# Reading a Nanobody Interface on an Hsp20-Family Protein

Our target is an Hsp20/alpha crystallin family protein from an unclassified member of the Halobacteriales. The binder is a nanobody, numbered here sequentially along the chain. Everything that follows, structures and outcomes alike, is computed; nothing has been measured.

Target: MTDGGAEAVDVHEYDDEIRVVADVPGTSRDRIDVRCDGRAVAIRADRDGPPFVARVDLPAYVDDGSGELQFNNGVLEVTFDRDTDPANIGFH

Starting binder: EVQLVESGGGLVQPGGSLRLSCAASGFQLSLQNMAWFRQAPGKEREGVSGIKGSRGTTYYADSVKGRFTISSDNAKNTVYLQMNSLRPEDTAVYYCARVRLRRGSFLDPAAADYWGKGTLVTVSS

Predicted structure:
């Protein structure tokens, strides 16, 4: 059994922020790359064996430059400020 | 812990160029809003240019548009300011900052939550 296929990522929505939580055992904070485009988050972490790779669509727009990353005991948490700019809520 | 270290300042003649660097540590640059500010003698600190998160959207003060270019290298965790066609009025201490848009607009010093020590740029004959 390999850990390179399905990855569990939880998304929590709050009034002023969105929090993304992932279990990423077997790596360190400096080997984790998180990207955000304002509507989706991509996570890649190098580790022994297959890399962790996940992408999740967010339930609301966020400020992609407000990311706060914590990594403790194999758990990655990333928070973003919700973006309430009307231009970002428009047609997709 | 968050650290911002600027380099690349110096003395340059009018019309010349300089490239400033801001090495960041304690956070991933691709997740942050970053900006350059400057403070000339006897003046308040003012916003120069900003760059937004992993999308890389850039902003410029009117006084530097077309002459300055902000960029980032996320692999090196470094923000750059390429300054061309320099003028004596560009003389200032230049500061790198991390910006929180909840605290203010991109080029508003009140929006910064971390500052570098600054690097001096002197434009003089």
């Amino acid at each position: 059994m390999t850990d390179g296929g399905a990855e569990a990522v939880d998304v929590h929505e709050y009034d002023d922020e969105i929090r993304v939580v992932a279990d990423v055992p077997g790596t360190s904070r400096d080997r984790i790359d998180v990207r955000c485009d304002g509507r989706a988050v991509a996570i890649r972490a190098d580790r022994d064996g297959p890399p962790f790779v996940a992408r999740v669509d967010l339930p609301a727009y966020v400020d992609d430059g407000s990311g706060e990353l914590q990594f403790n005991n194999g758990v990655l948490e990333v928070t973003f400020d919700r973006d309430t700019d009307p231009a970002n809520i428009g047609f997709h | 812990e968050v650290q911002l270290v600027e380099s690349g300042g110096g003395l340059v003649q009018p019309g010349g160029s300089l490239r400033l660097s801001c090495a960041a540590s304690g956070f991933q640059l691709s997740l942050q809003n970053m900006a350059w500010f400057r403070q000339a003698p006897g003046k308040e600190r003012e916003g120069v240019s900003g760059i937004k998160g992993s999308r890389g959207t850039t902003y410029y003060a009117d006084s530097v548009k077309g002459r300055f270019t902000i960029s980032s290298d996320n692999a090196k965790n470094t923000v750059y300011l390429q300054m061309n066609s320099l003028r004596p009025e560009d003389t200032a201490v230049y500061y790198c900052a991390r910006v929180r848009l909840r605290r203010g607009s991109f080029l508003d010093p009140a929006a910064a939550d971390y500052w570098g020590k600054g690097t001096l740029v002197t434009v003089s004959s």

## The site

The target offers a greasy patch, with V34, L69 and F80, beside a strongly acidic stretch that includes D63, D64, E68 and D81. In the starting model, the binder's L31 sits on the greasy patch and pairs backbone to backbone with the target's S66 and G67. Around it, the binder's K52 and R55 reach the acidic loop, R98 and R100 both meet E68, and R102 meets D81.

Each variant is compared with the parent, the best design so far.

## Y59D with L101K

We begin with two substitutions, Y59D in CDR2 and L101K in CDR3. Scored against the parent, this variant is predicted to bind worse, so the parent stays. Y59 has no steady contact and L101 only grazes the target's D63. The model cannot place either new side chain reliably, so the contacts don't explain the result.

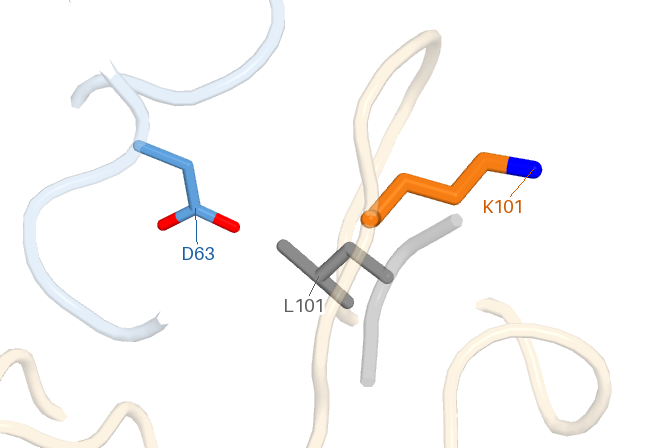
L101K near the target's D63, with the old side chain in gray, the new one in orange and the target's residues in blue. Here and below, any dashes link polar atoms that lie close in one sampled model; the text counts only contacts that most of the models share.

## S30D with S54Q

Next come S30D in CDR1 and S54Q in CDR2. The binder bearing them is predicted to perform like the parent, which we keep. S54 hydrogen-bonds to the backbone of the target's C36; Q54 instead lies against R35. D30 makes only slight contact with R35 and D64. Perhaps the longer glutamine's new contact offsets the lost bond.

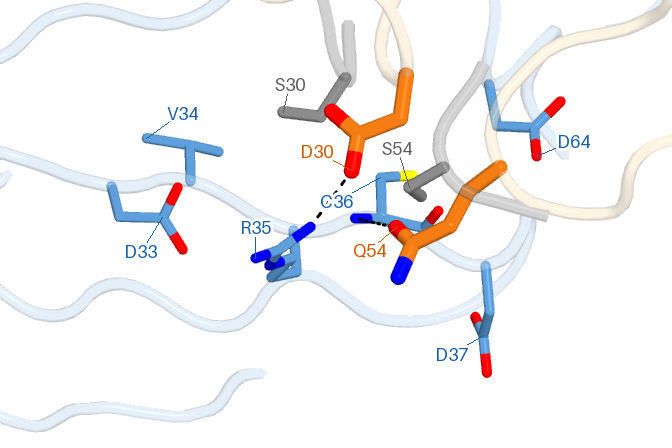
S30D and S54Q beside the target's V34, R35, C36 and D64.

## L31P with G53I

Here L31P changes CDR1 and G53I changes CDR2. Computed for the pair: far weaker binding to the target. The parent stands. L31 covers V34, G67, L69 and F80 and pairs with the loop backbone, while G53 has only marginal contact with D64 and G65. Neither replacement settles into a dependable position. Losing leucine's greasy contact probably hurts, though G53I may contribute.

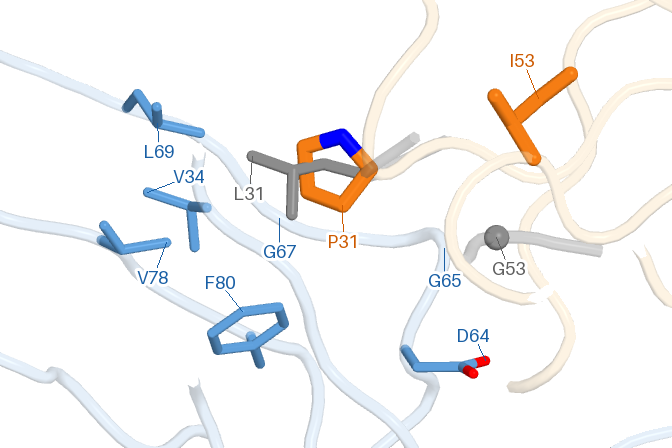
L31P and G53I near the target's V34, G67, L69 and F80.

## Q28Y with L31P and T57I

This variant carries Q28Y and L31P in CDR1 and T57I in CDR2. Against the parent, its binding is predicted to be worse, and it is set aside. Q28 hydrogen-bonds to the backbone of the target's I32, L31 fills the greasy patch, and T57 has no steady contact. None of the three new residues is placed with confidence. Again leucine's loss is a likely cost, but the trio cannot be separated.

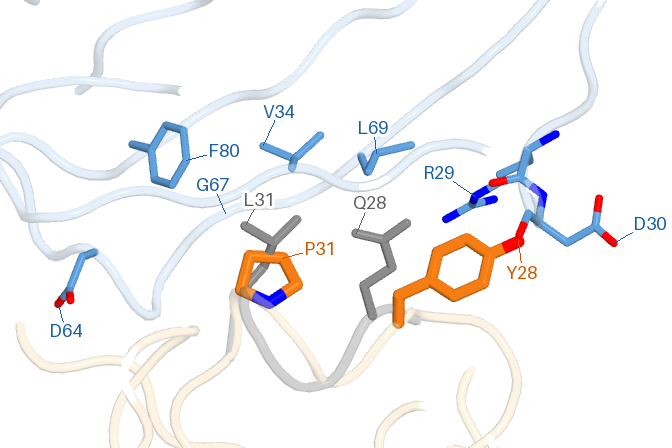
Q28Y and L31P near the target's R29, V34, G67 and L69.

## K52V with R100M and L101I

Now K52V in CDR2 joins R100M and L101I in CDR3. The binder bearing all three is predicted to underperform the parent by a wide margin, so nothing carries forward. K52 forms salt bridges with D63 and D64, and R100 forms one with E68. Valine and methionine carry no charge to replace them, which probably matters on so acidic a surface. L101 had little contact to lose.

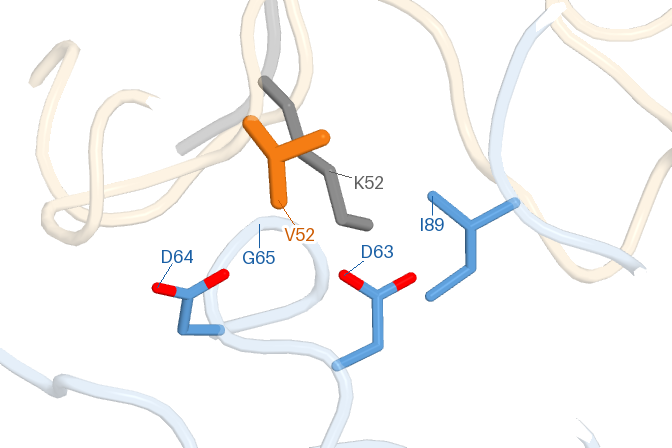
K52V beside the target's D63, D64, G65 and I89.

## G53T with S54Q and Y59D

Three CDR2 substitutions arrive together: G53T, S54Q and Y59D. Computed for this variant: far tighter binding to the target. It becomes the new parent. Q54 now lies against R35 and also keeps the hydrogen bond to the backbone of C36. T53 and D59 show no steady contact. Glutamine's longer polar side chain may help by making both contacts, but the size of the gain is not explained, and the three changes share it.

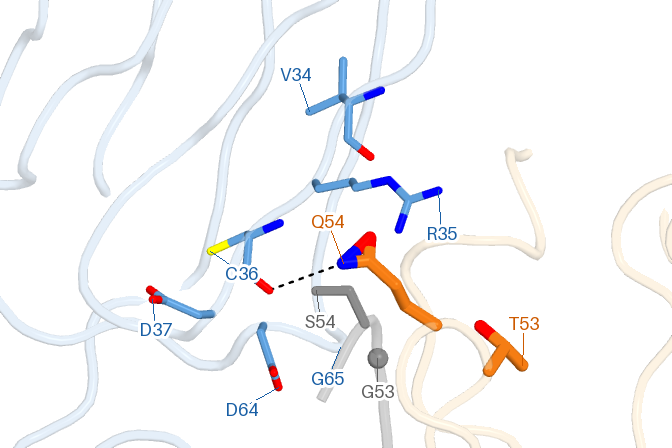
G53T and S54Q near the target's R35, C36, D64 and G65.

## R100P with L101K

In CDR3, we take R100P with L101K. Scored against the new parent, the variant is predicted to bind far worse, and the parent remains. R100 now bridges to E68, hydrogen-bonds to the backbone of G65 and touches S66. L101 contacts D63 through its backbone and side chain. Neither replacement has a reliable pose. Proline cannot supply arginine's charge, a plausible part of the loss.

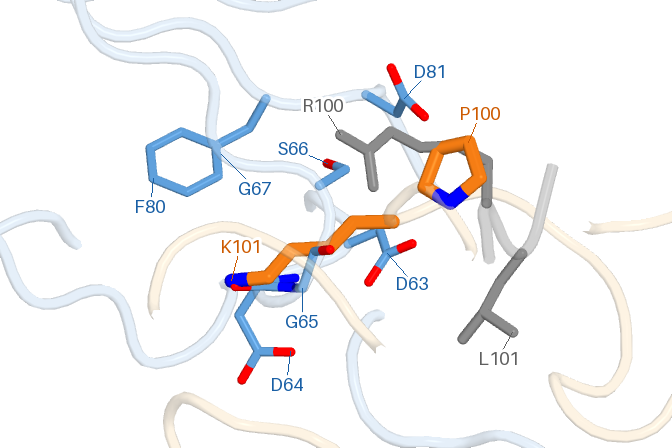
R100P and L101K, laid onto the earlier design's pose, near the target's D63, G65, S66 and D81.

## Q28P with Q54S

Q28P in CDR1 is paired with Q54S in CDR2. This binder is predicted to perform about like the parent, which stays in place. P28 keeps the contact Q28 makes with L69. S54 gives up R35 and the C36 backbone, but gains a hydrogen bond and packing at D64. That exchange of polar contacts may account for the near balance.

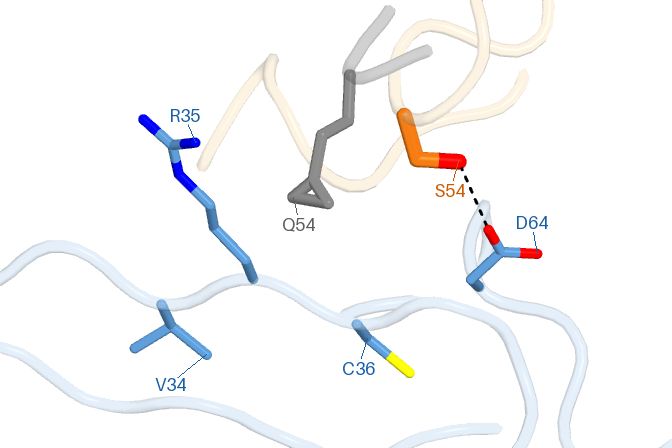
Q54S beside the target's V34, R35, C36 and D64.

## L31G with R100S and L101Y

This one combines L31G in CDR1 with R100S and L101Y in CDR3. Computed for the three: far weaker binding to the target. The parent is unchanged. L31 holds V34, G67 and L69, R100 bridges to E68, and L101 contacts D63. The model gives no trustworthy placement for any replacement. Glycine has no side chain to cover the greasy patch and serine has no charge for E68, so both probably cost something.

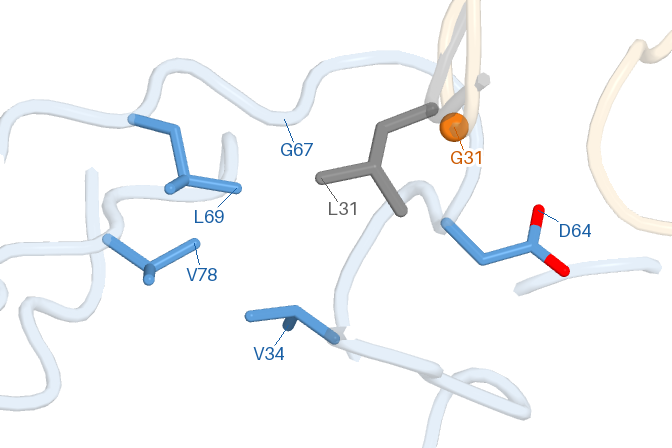
L31G, laid onto the earlier design's pose, near the target's V34, G67, L69 and V78.

## Q32I with R98K

Q32I in CDR1 comes with R98K in CDR3. Against the parent, binding is predicted to be far worse, so we leave both behind. K98 keeps the salt bridge to E68. Q32, however, hydrogen-bonds to the backbone of G67, and I32 merely brushes G65 and G67. Isoleucine's nonpolar side chain cannot make that bond, a likely contributor. R100 also shifts its contacts, adding a salt bridge to D81 but losing G65 and S66.

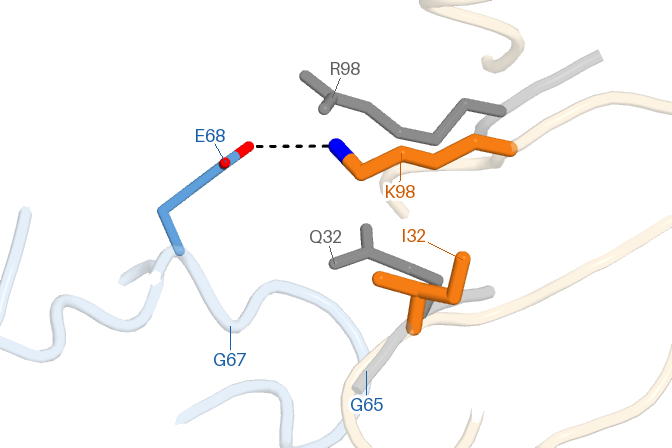
Q32I and R98K near the target's G65, G67 and E68.

## T53A with Q54S

Back in CDR2, we have T53A and Q54S. The binder bearing them is predicted to underperform the parent, which is retained. S54 again trades R35 and C36 for D64. Position 53 has no steady contact before or after, while L101 loses its packing on D63. With Q28P, Q54S came out about even, so T53A may carry some cost, but the contacts at 53 don't show why.

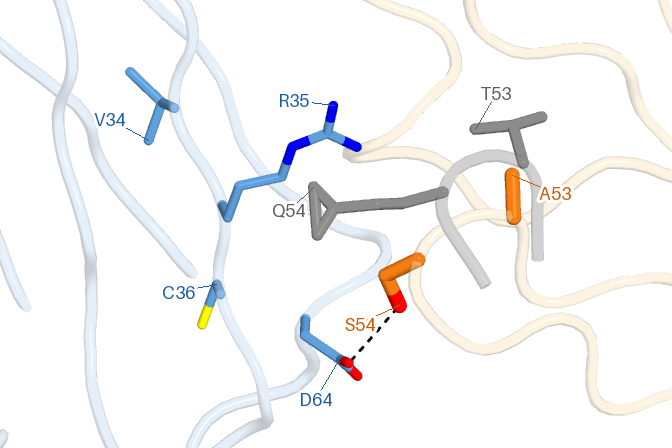
T53A and Q54S near the target's V34, R35, C36 and D64.

## K52R with R98Y

K52R in CDR2 is combined with R98Y in CDR3. Computed for this variant: far weaker binding to the target. The parent holds. R52 preserves the salt bridges to D63 and D64 and adds a hydrogen bond to the backbone of I89. Y98 has no steady contact where R98 had a salt bridge to E68. Losing that positive charge is a reasonable suspect, though other contacts loosen too.

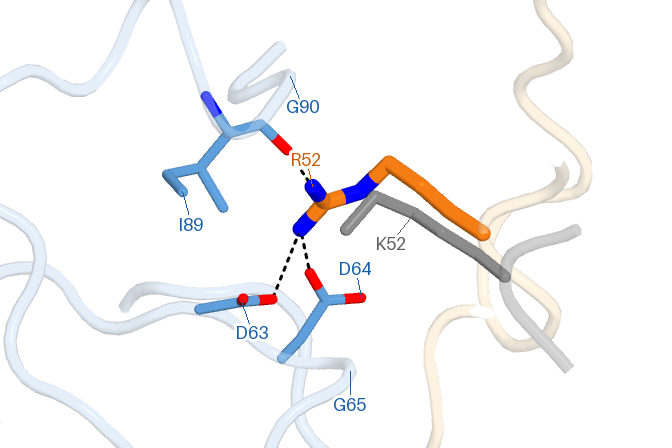
K52R near the target's D63, D64, I89 and G90.

## Q54R with L101I

Now Q54R in CDR2 appears with L101I in CDR3. Scored against the parent, the pair is predicted to bind far worse, and it is dropped. Q54 rests on R35 and bonds to the backbone of C36; L101 contacts D63. Neither new residue is modelled dependably. Arginine would bring positive charge near the target's own R35, so repulsion may play a part.

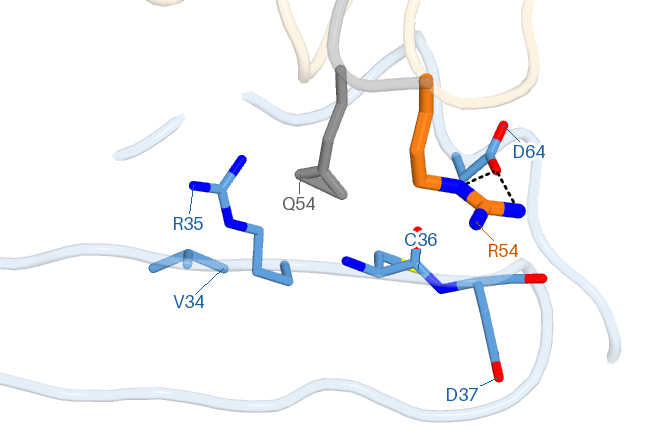
Q54R beside the target's V34, R35, C36 and D64.

## Q28N with L31F

Two CDR1 substitutions follow, Q28N and L31F. This binder is predicted to fall far behind the parent, so the parent continues. F31 keeps every listed contact of L31, including the backbone pairing. N28 leaves L69 and only skims R29. Elsewhere, Q54 loses its C36 bond and R98 its salt bridge to E68. Phenylalanine's bulk may disturb the fit, but the shared change leaves that uncertain.

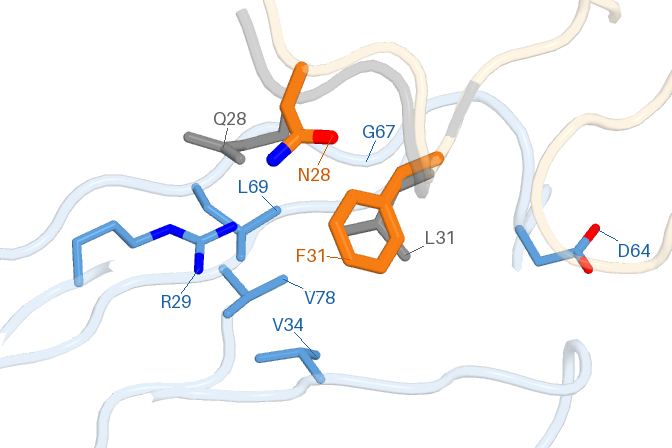
Q28N and L31F near the target's R29, V34, G67 and L69.

## K52V with R100K

K52V in CDR2 meets R100K in CDR3. Computed for the two: far weaker binding to the target. We keep the parent. K52 bridges to D63 and D64, and R100 to E68. Neither new side chain has a confident placement. Valine removes a charge facing two acids, probably a real cost. Lysine keeps its charge at 100, yet that does not rescue the pair.

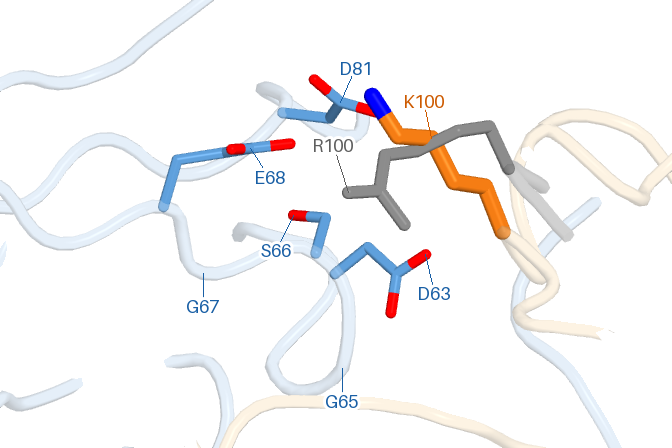
R100K near the target's G65, S66, E68 and D81.

## S30D with T58Q

S30D in CDR1 is joined by T58Q in CDR2. Against the parent, this variant is predicted to bind better, and it becomes the new parent. S30 has no steady contact, whereas D30 forms a salt bridge with the target's R29. That opposite-charge pairing probably helps. Position 58 makes no steady contact either way, so its share is unknown.

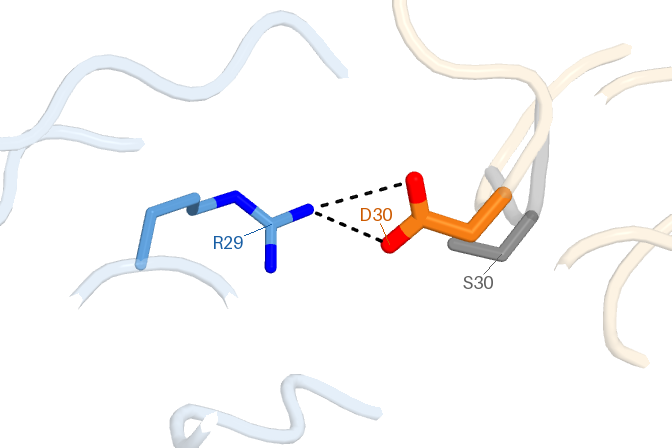
S30D facing the target's R29.

## L101K with A110G

In CDR3, L101K comes with A110G. The binder bearing both is predicted to outperform the parent, and it takes over as parent. L101 touches D63. K101 keeps that contact, bridges to D83, and hydrogen-bonds to the backbones of D85 and N88. Lysine's long, charged side chain plausibly suits this acidic corner. Position 110 has no steady contact, so any contribution from glycine stays open.

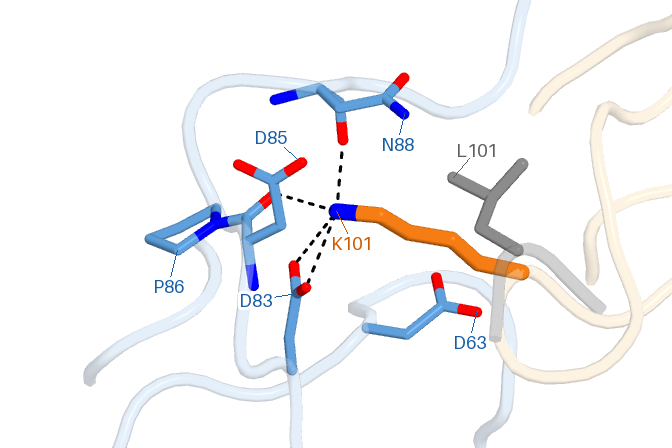
L101K among the target's D63, D83, D85 and N88.

## D30P with R100S and F106S

This variant carries D30P in CDR1 with R100S and F106S in CDR3. Computed for it: far weaker binding to the target. The parent stays. P30 loses the R29 salt bridge, and S100 loses E68, G65 and S66. F106 lies on I89, G90 and F91 and pairs with G90's backbone; S106 retains only F91. Losing two charges and an aromatic surface probably adds up, without telling us which matters most.

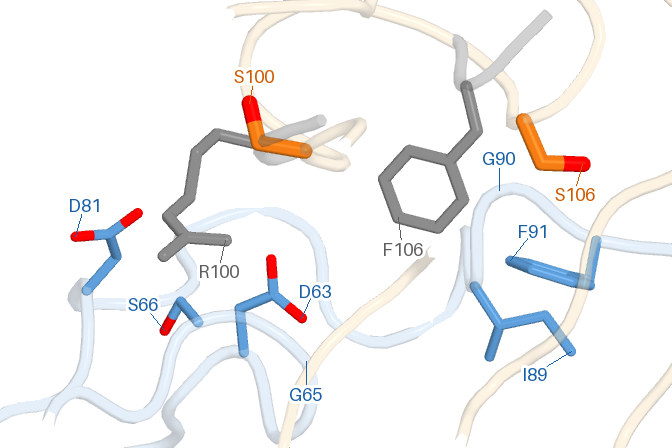
R100S and F106S near the target's G65, S66, I89 and F91.

## G50T with K52R and R55E

Finally for CDR2, G50T, K52R and R55E come together. Scored against the parent, the variant is predicted to bind worse, and the parent is kept. R52 holds D64 but not D63. R55 bridges to D64 and contacts D37; E55 has no steady contact. A negative side chain there probably meets repulsion from those acids. The whole pose also shifts, so the blame cannot be assigned neatly.

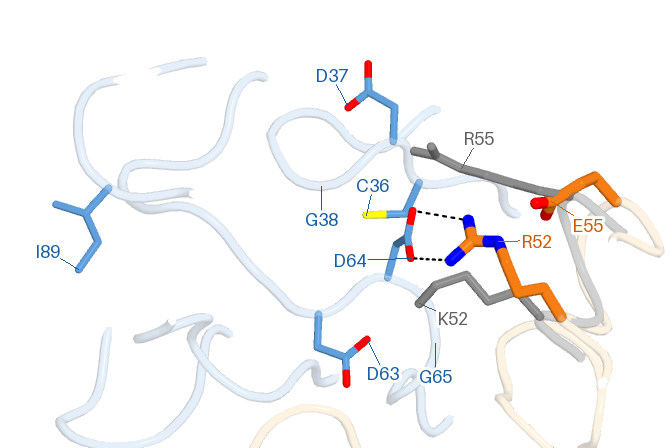
K52R and R55E near the target's D37, D63, D64 and I89.

## The design we end with

The best design is the parent from L101K with A110G. Relative to the start it carries S30D, G53T, S54Q, T58Q, Y59D, L101K and A110G, and it is predicted to bind far better.

Final binder: EVQLVESGGGLVQPGGSLRLSCAASGFQLDLQNMAWFRQAPGKEREGVSGIKTQRGTQDYADSVKGRFTISSDNAKNTVYLQMNSLRPEDTAVYYCARVRKRRGSFLDPGAADYWGKGTLVTVSS

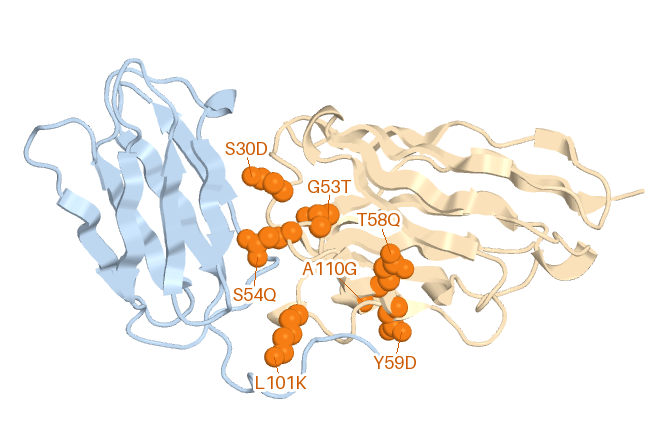
The whole final complex, with the target in pale blue, the binder in pale orange and the side chains that differ from the start as orange spheres.

## What this target wants from a binder

The predictions favor positive charge facing the acidic surface. Keep arginine at 55, 98 and 100, and lysine at 52. Uncharged replacements at 52, 98 and 100 appear only in losing variants, as does glutamate at 55. Charge alone may not suffice: lysine at 98 or 100 also loses, though always in company.

Position 101 depends on context. Lysine there loses beside Y59D in the starting design and beside R100P, but sits in the winning variant with A110G, where it reaches D83.

At 31, the predictions favor leucine over the greasy patch; proline, glycine and phenylalanine all appear in losing variants. F106 offers an aromatic surface to I89 and F91, and Q32 a polar side chain to G67's backbone. Each was changed only once, alongside other edits.

At 54, a polar, uncharged side chain looks best: glutamine and serine can come out about even, while arginine loses in its one pairing. Aspartate at 30 seems useful when it reaches R29, but brought no gain when it didn't. In the final model, D59 also contacts H92, though its separate value is untested.

Above all, avoid stripping positive charge from the acidic face or uncovering the greasy patch, and treat lessons from combined changes as provisional.